A nanobody against a Cytophagales SmpA/OmlA lipoprotein, one mutation at a time

The target was a lipoprotein from Cytophagales containing an SmpA/OmlA domain, and the sequence used may represent just one domain of it.

Target sequence: MRFISKISFCLLLLASSCTPPSSIGGLDLEIWRGDRGACKGQRAALEENLVSVKPGLLGKSSNEIGRLFGAPDIQQLGKRNLKTYIYFLESGPHCTDKKLVSQSKKAVFRFNAVSLLTEINIQQAMPE

The binder was a nanobody (VHH) of 121 residues, numbered here sequentially and not by an antibody scheme.

Starting design: QVQLVESGGGLVQAGGSLRLSCAASGYTSSIVVVGWFRQAPGKEREGVAAMRLSDDLPLYADSVKGRFTISRDKGKNTVYLQMDSLKPEDTATYYCAAMEVTRSGTAKYHWGQGTQVTVSS

This is the structural model for those sequences.
Amino acid sequence: MRFISKISFCLLLLASSCTPPSSIGGLDLEIWRGDRGACKGQRAALEENLVSVKPGLLGKSSNEIGRLFGAPDIQQLGKRNLKTYIYFLESGPHCTDKKLVSQSKKAVFRFNAVSLLTEINIQQAMPE
Amino acid sequence: QVQLVESGGGLVQAGGSLRLSCAASGYTSSIVVVGWFRQAPGKEREGVAAMRLSDDLPLYADSVKGRFTISRDKGKNTVYLQMDSLKPEDTATYYCAAMEVTRSGTAKYHWGQGTQVTVSS
């Protein structure tokens, strides 16, 4: 009874958090999450799909974005101490040395003070 | 046109409570979040609490977690902010805001007129 109860309890806890979605609106999130820093060169092909789903992403929490897209390649506190997630779309110097400044194309996700996504910009300069 | 009207502000002693109301009209399907911002004199307006309309998910700024509760009466089209354990630092004009997502994927805010909350020590 104790052994069976412990197994059941662990399974219930794991089921509540186990599987991130495989896609959102045609964007392949498994490929996205598997290409950290865009260093396998796969995220570039997903840019058009990201742009198309962008309106449906606004209003998601930073935790939801992290579950969908995986850990950001760079996480910053921007102006007014607001959270920013950066996902590279193209490989670059950051793939060999994460300390290197990279001007590779990136998606910049900006959150407000209650951690809701309010902006996604695709740019090639370092975010502010 | 989205219209937001706040009420329920006032003067309260530290440790006290207030409940703000935001009566809304003219919502469109592109309005995805309704919530509360505040602005103290000489400071920038900051987000306090928000409710996502699709699933009633509440979200809070760290400074108010555990003290403030956002809720909604869908039948009255009204969003509430219950503010408990008030501190002098909570003194501000509180604004109801609705976030619209445009077709281009940008956020556009609609604002109420604001209601004053003053917390005396």

The site on the target comprised Lys54, Pro55 and Glu64 in helices, Leu116, Leu117 and Thr118 in strands, and Leu58, Gly59, Lys60, Ser61, Arg80, Ala113 and Val114 in loops. The starting nanobody met it with all three CDR loops, while its framework residue Glu44 formed a salt bridge with the target's Arg80. All structures and effects described here came from computation, not experiment. Each candidate was made from the running best, initially the starting design, and compared with it.

The first candidate had phenylalanine in place of Leu57, a CDR2 residue with no steady target contact. The model predicted greatly impaired binding and could not place the nanobody with confidence. The contacts did not explain this, and the starting design stayed the running best.

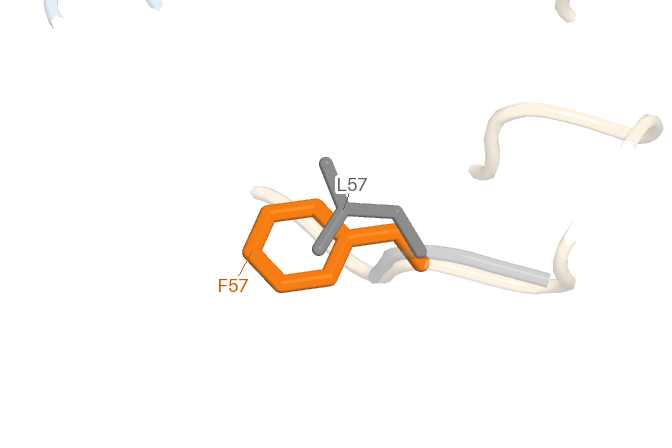
Phenylalanine in place of Leu57, with the old side chain gray and the new one orange; target residues, blue in these close-ups, are too distant to be drawn here. Here and below, any dashes link polar atoms that lie close in one sampled model; the discussion ignores those that don't recur across predictions.

Next came serine in place of Gly105, in CDR3, where the glycine brushed the target's Lys54, Pro55 and Leu58. This variant was expected to bind far worse and was set aside. No reliable pose emerged. Glycine can adopt backbone angles that other residues find costly, so even a small side chain may have disturbed the loop.

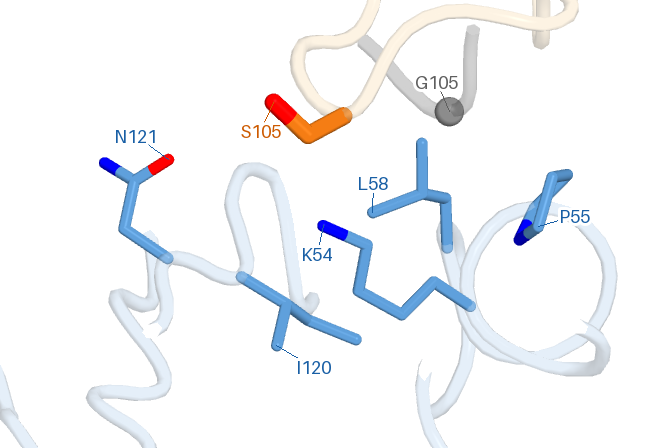
Serine in place of Gly105, shown with the target's Lys54, Pro55, Leu58, Ile120 and Asn121.

Another CDR3 mutation put phenylalanine in place of Tyr109, which lightly touched the target's Asn112 and Thr118. With it in place, predicted binding was stronger, and this candidate became the running best. Phe109 kept only the light contact with Thr118. The mutation removed a hydroxyl while keeping the ring, perhaps sparing a polar group the cost of shedding water without gaining a good partner.

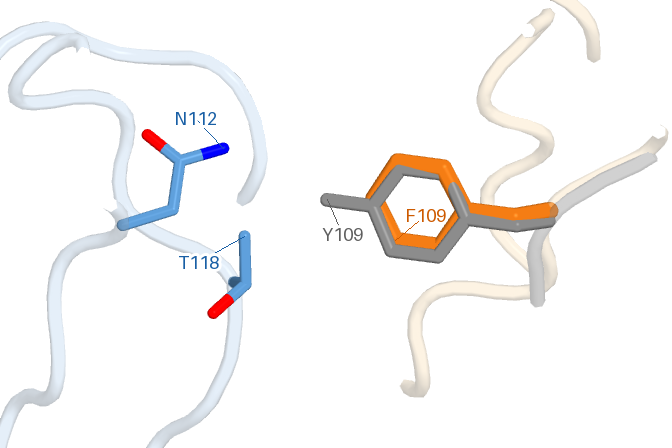
Phenylalanine in place of Tyr109, shown with the target's Asn112 and Thr118.

Leucine was then tried in place of Gly105, beside the target's Lys54, Pro55 and Leu58. Once it was introduced, the modelled interaction weakened sharply, and the glycine was retained. The binding mode became uncertain. A hydrophobic side chain might seem suited to proline and leucine neighbors, but it apparently met the same limit of space or backbone shape as serine.

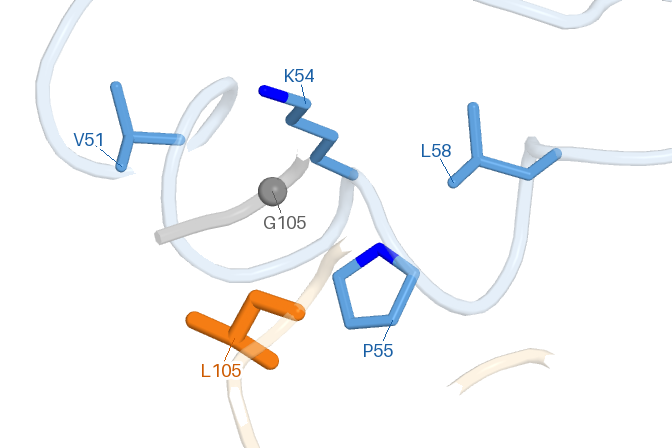
Leucine in place of Gly105, shown with the target's Val51, Lys54, Pro55 and Leu58.

The following candidate had isoleucine in place of the binder's Phe109, which grazed the target's Thr118. The computation indicated severely impaired binding, with no dependable pose, so Phe109 stayed. Since both tyrosine and phenylalanine had supported a complex, hydrophobicity alone seemed insufficient. A flat aromatic ring may have braced CDR3 in a way that branched isoleucine could not.

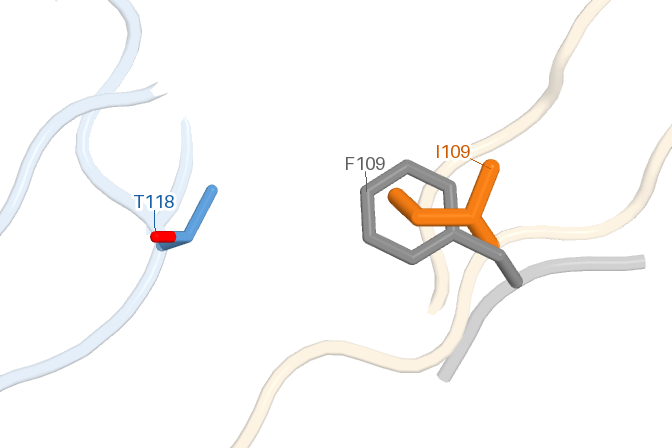
Isoleucine in place of Phe109, shown with the target's Thr118.

In CDR1, methionine was put in place of Val33, which packed against the target's Leu116. The variant was predicted to bind much worse and was not kept. Met33 made only glancing contact with Leu116, so the longer side chain had actually loosened the packing. Compact valine probably filled this space better than a flexible chain that had to bend to fit.

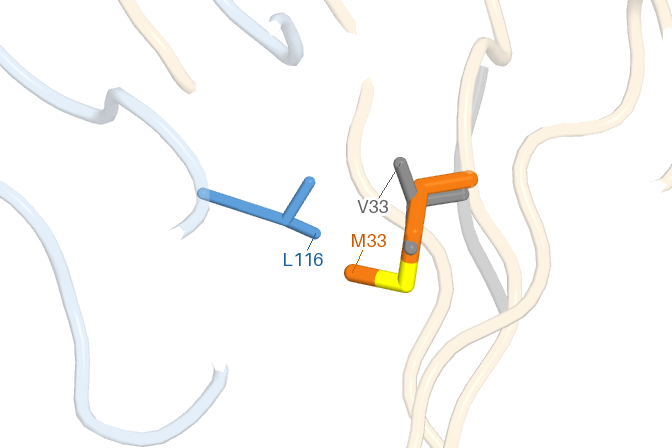
Methionine in place of Val33, shown with the target's Leu116.

The target's Leu116 also supported Leu59 of the binder's CDR2, and the next mutation was alanine in place of Leu59. With alanine there, computed binding was far weaker than for the running best, which stood. The model found no convincing arrangement for the pair. A lone methyl group probably could not reach Leu116, leaving a gap in the hydrophobic contact.

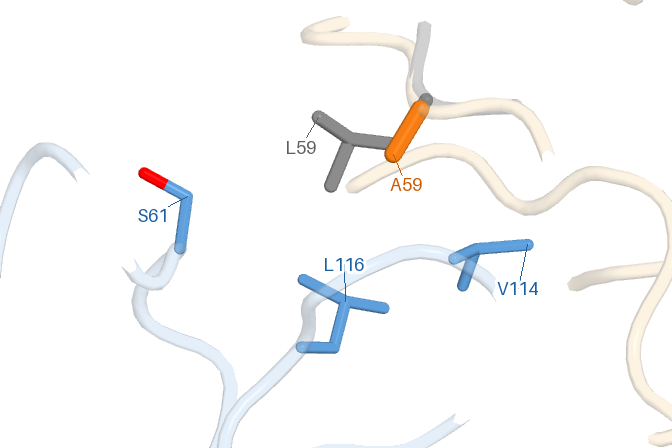
Alanine in place of Leu59, laid onto the earlier design's pose, with the target's Ser61, Val114 and Leu116.

Also in CDR2, tyrosine was tried in place of Arg52. The arginine formed a hydrogen bond to the backbone of the target's Gly59 and a salt bridge with its Glu64. Once tyrosine was introduced, the predicted interaction weakened greatly, and the mutation was dropped. No trustworthy pose remained. Arginine offers a positive charge and several hydrogen bond donors on a long arm, and neutral, rigid tyrosine was unlikely to satisfy both partners.

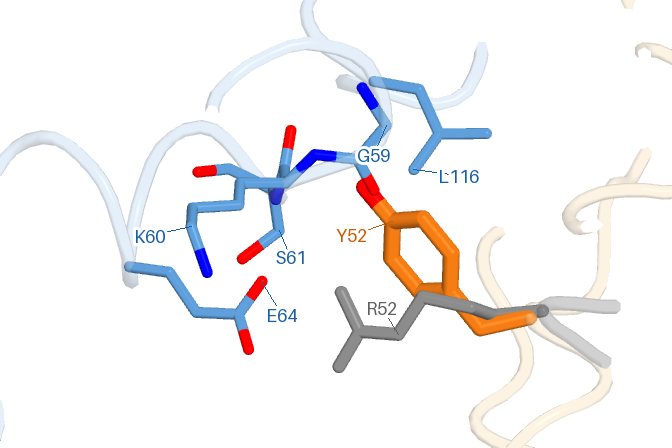
Tyrosine in place of Arg52, laid onto the earlier design's pose, with the target's Gly59, Lys60, Ser61, Glu64 and Leu116.

Back in CDR3, tryptophan went in place of Ala107, which rested against the target's Thr118. The model reported a large loss of binding and did not settle on a pose, so alanine was kept. Where a methyl group already reaches the target there may be little spare room, and the bulky indole probably crowded the strand.

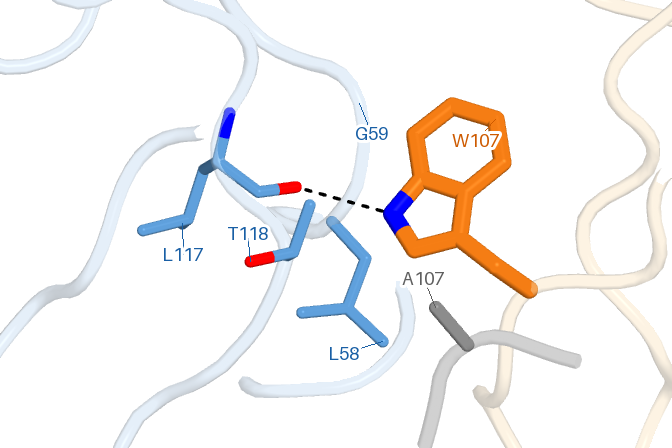
Tryptophan in place of Ala107, shown with the target's Leu58, Gly59, Leu117 and Thr118.

The neighboring mutation was arginine in place of Thr106, a binder residue that just touched the target's Leu58. This variant was expected to bind worse and was not carried forward. Arg106 made the same faint contact and gained no salt bridge. The contacts gave no clear cause, though a long, charged side chain has little to offer a leucine.

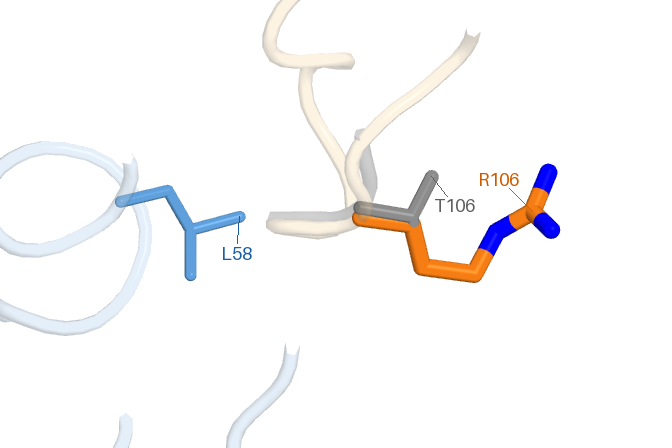
Arginine in place of Thr106, shown with the target's Leu58.

Tyrosine was next put in place of Val101, the CDR3 residue nestled against the target's Pro55 and Leu58. With tyrosine in place, modelled binding was much weaker, and the running best was unchanged. The nanobody's position could no longer be assigned confidently. Aromatic rings often stack well on proline, but this spot appeared to suit a smaller aliphatic group.

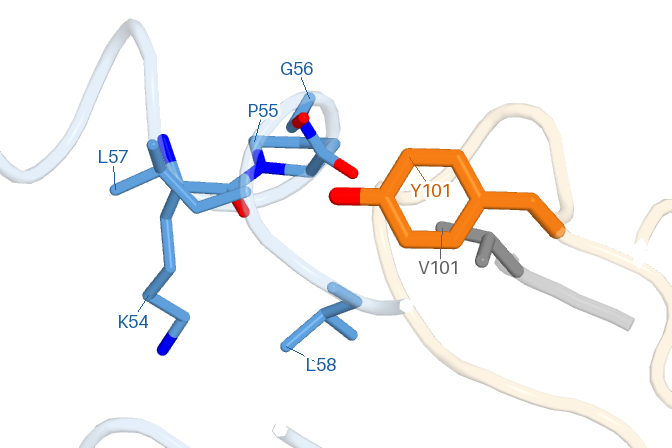
Tyrosine in place of Val101, laid onto the earlier design's pose, with the target's Lys54, Pro55, Gly56, Leu57 and Leu58.

A further candidate carried tyrosine in place of Gly105, at the loop's light contact with the target's Lys54, Pro55 and Leu58. Once it was introduced, the computed interaction fell off steeply, and it was discarded. Again there was no credible pose. A ring presumably did nothing to relieve the constraint suggested by serine and leucine.

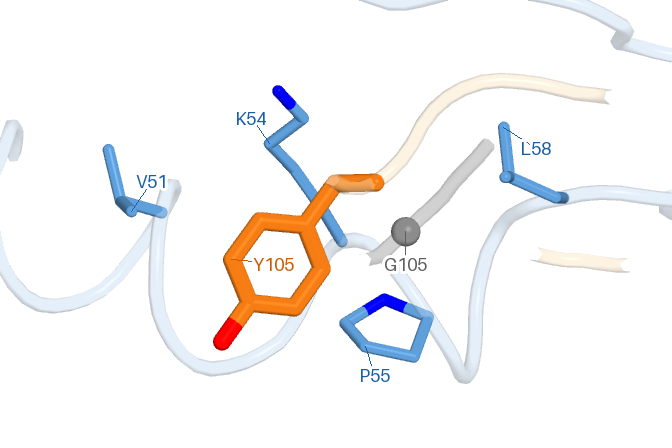
Tyrosine in place of Gly105, shown with the target's Val51, Lys54, Pro55 and Leu58.

Glutamate in place of Gly105 brought a negative charge to the same spot, where the glycine had skimmed the target's Lys54. The prediction was for greatly impaired binding, so glycine remained. The pose was too uncertain to support any salt bridge with the lysine. Small polar, aliphatic, aromatic and acidic replacements had now fared alike, suggesting that the position needed glycine's flexibility or its lack of a side chain.

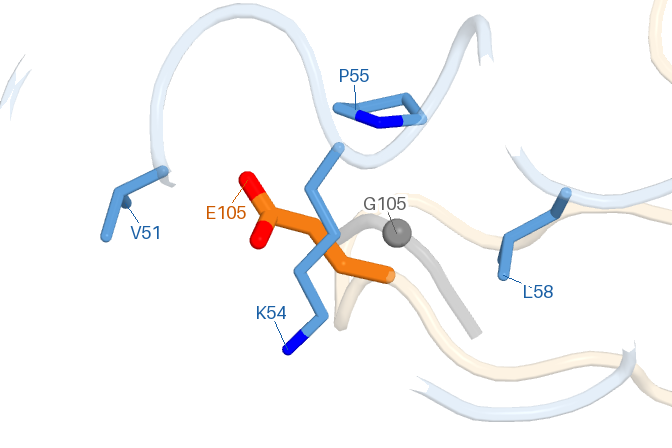
Glutamate in place of Gly105, shown with the target's Val51, Lys54, Pro55 and Leu58.

Asparagine was then tried in place of Met99, a CDR3 residue packed against the target's Leu58. The variant was predicted to bind far worse and was left behind. It yielded no well-defined complex. Shorter, polar asparagine probably lost the nonpolar contact and left an amide in surroundings with little hydrogen bonding to offer.

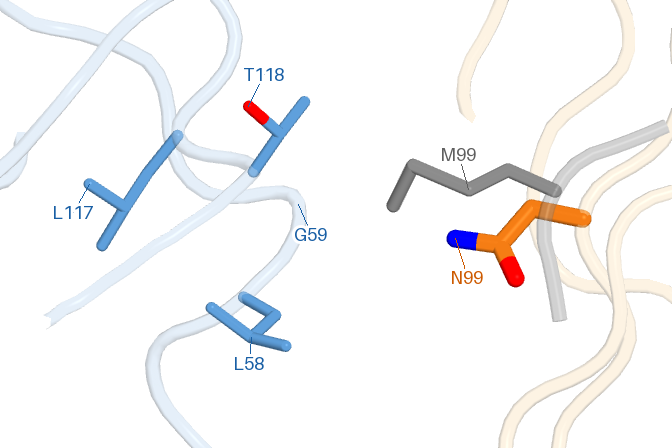
Asparagine in place of Met99, laid onto the earlier design's pose, with the target's Leu58, Gly59, Leu117 and Thr118.

In CDR1, threonine went in place of Ile31, which had no consistent contact with the target. With threonine in place, predicted binding was stronger, and this candidate became the running best, carrying Phe109 along. Thr31 made no steady contact either, so the contacts did not account for the gain. An indirect effect on the loop's shape or solvation was possible.

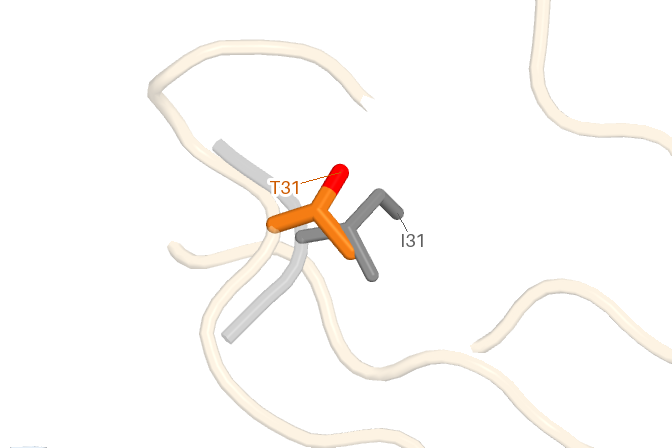
Threonine in place of Ile31, with no target residue near enough to be drawn.

The reverse exchange in CDR3 put isoleucine in place of Thr102, which grazed the target's Pro55. Once it was introduced, the modelled interaction weakened, and threonine was retained. Ile102 still only grazed Pro55. The added hydrophobic surface apparently bought no packing, although the contacts left the loss itself unexplained.

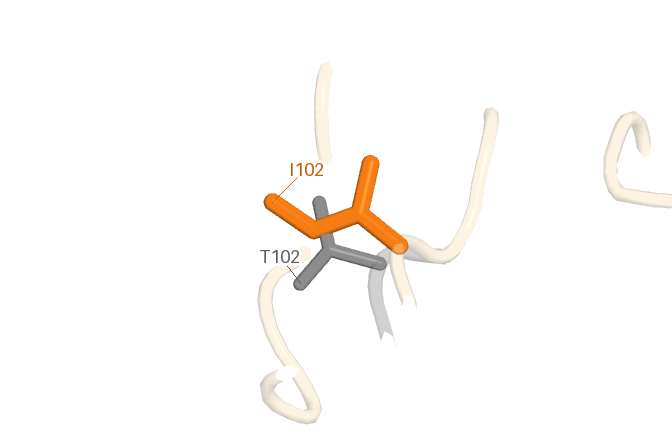
Isoleucine in place of Thr102, with no target residue near enough to be drawn.

The overall best design therefore carried two mutations, threonine in place of Ile31 and phenylalanine in place of Tyr109.

Final design: QVQLVESGGGLVQAGGSLRLSCAASGYTSSTVVVGWFRQAPGKEREGVAAMRLSDDLPLYADSVKGRFTISRDKGKNTVYLQMDSLKPEDTATYYCAAMEVTRSGTAKFHWGQGTQVTVSS

It was predicted to bind far better than the start, with moderate confidence in the modelled interface. The binder's Val33, Arg52, Leu59, Val101 and Ala107 kept their partners, and Leu59 also packed against the target's Ser61. The salt bridge between the binder's Glu44 and the target's Arg80 was no longer among the main contacts.

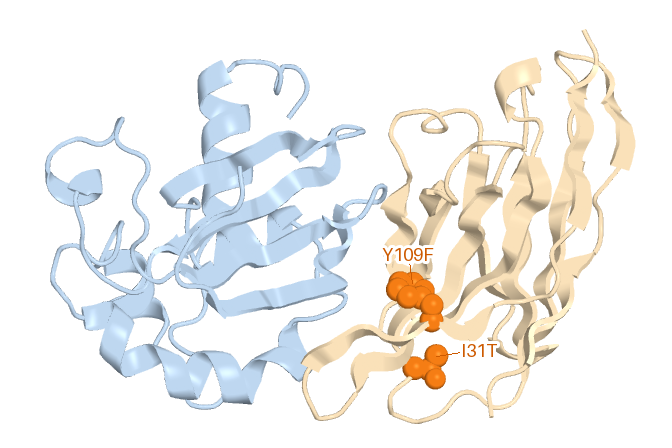
The whole final complex, with the target pale blue, the binder pale orange and the side chains that differ from the start as orange spheres.

For this target, the predictions favored closely fitted nonpolar side chains around a charged anchor. The anchor was the binder's Arg52, pairing with the target's Glu64 and Gly59 backbone. The target's Leu116 was best served by compact Val33 and full-length Leu59, its Pro55 and Leu58 by Val101 with Met99 alongside, and its Thr118 by small Ala107. At the binder's margins, the predictions favored glycine at 105, an aromatic ring without a hydroxyl at 109, leucine at 57 and threonine at 31, 102 and 106. They argued against adding bulk at snug contacts, shortening the hydrophobic residues or making them polar, removing the anchoring charge, and giving position 105 a side chain.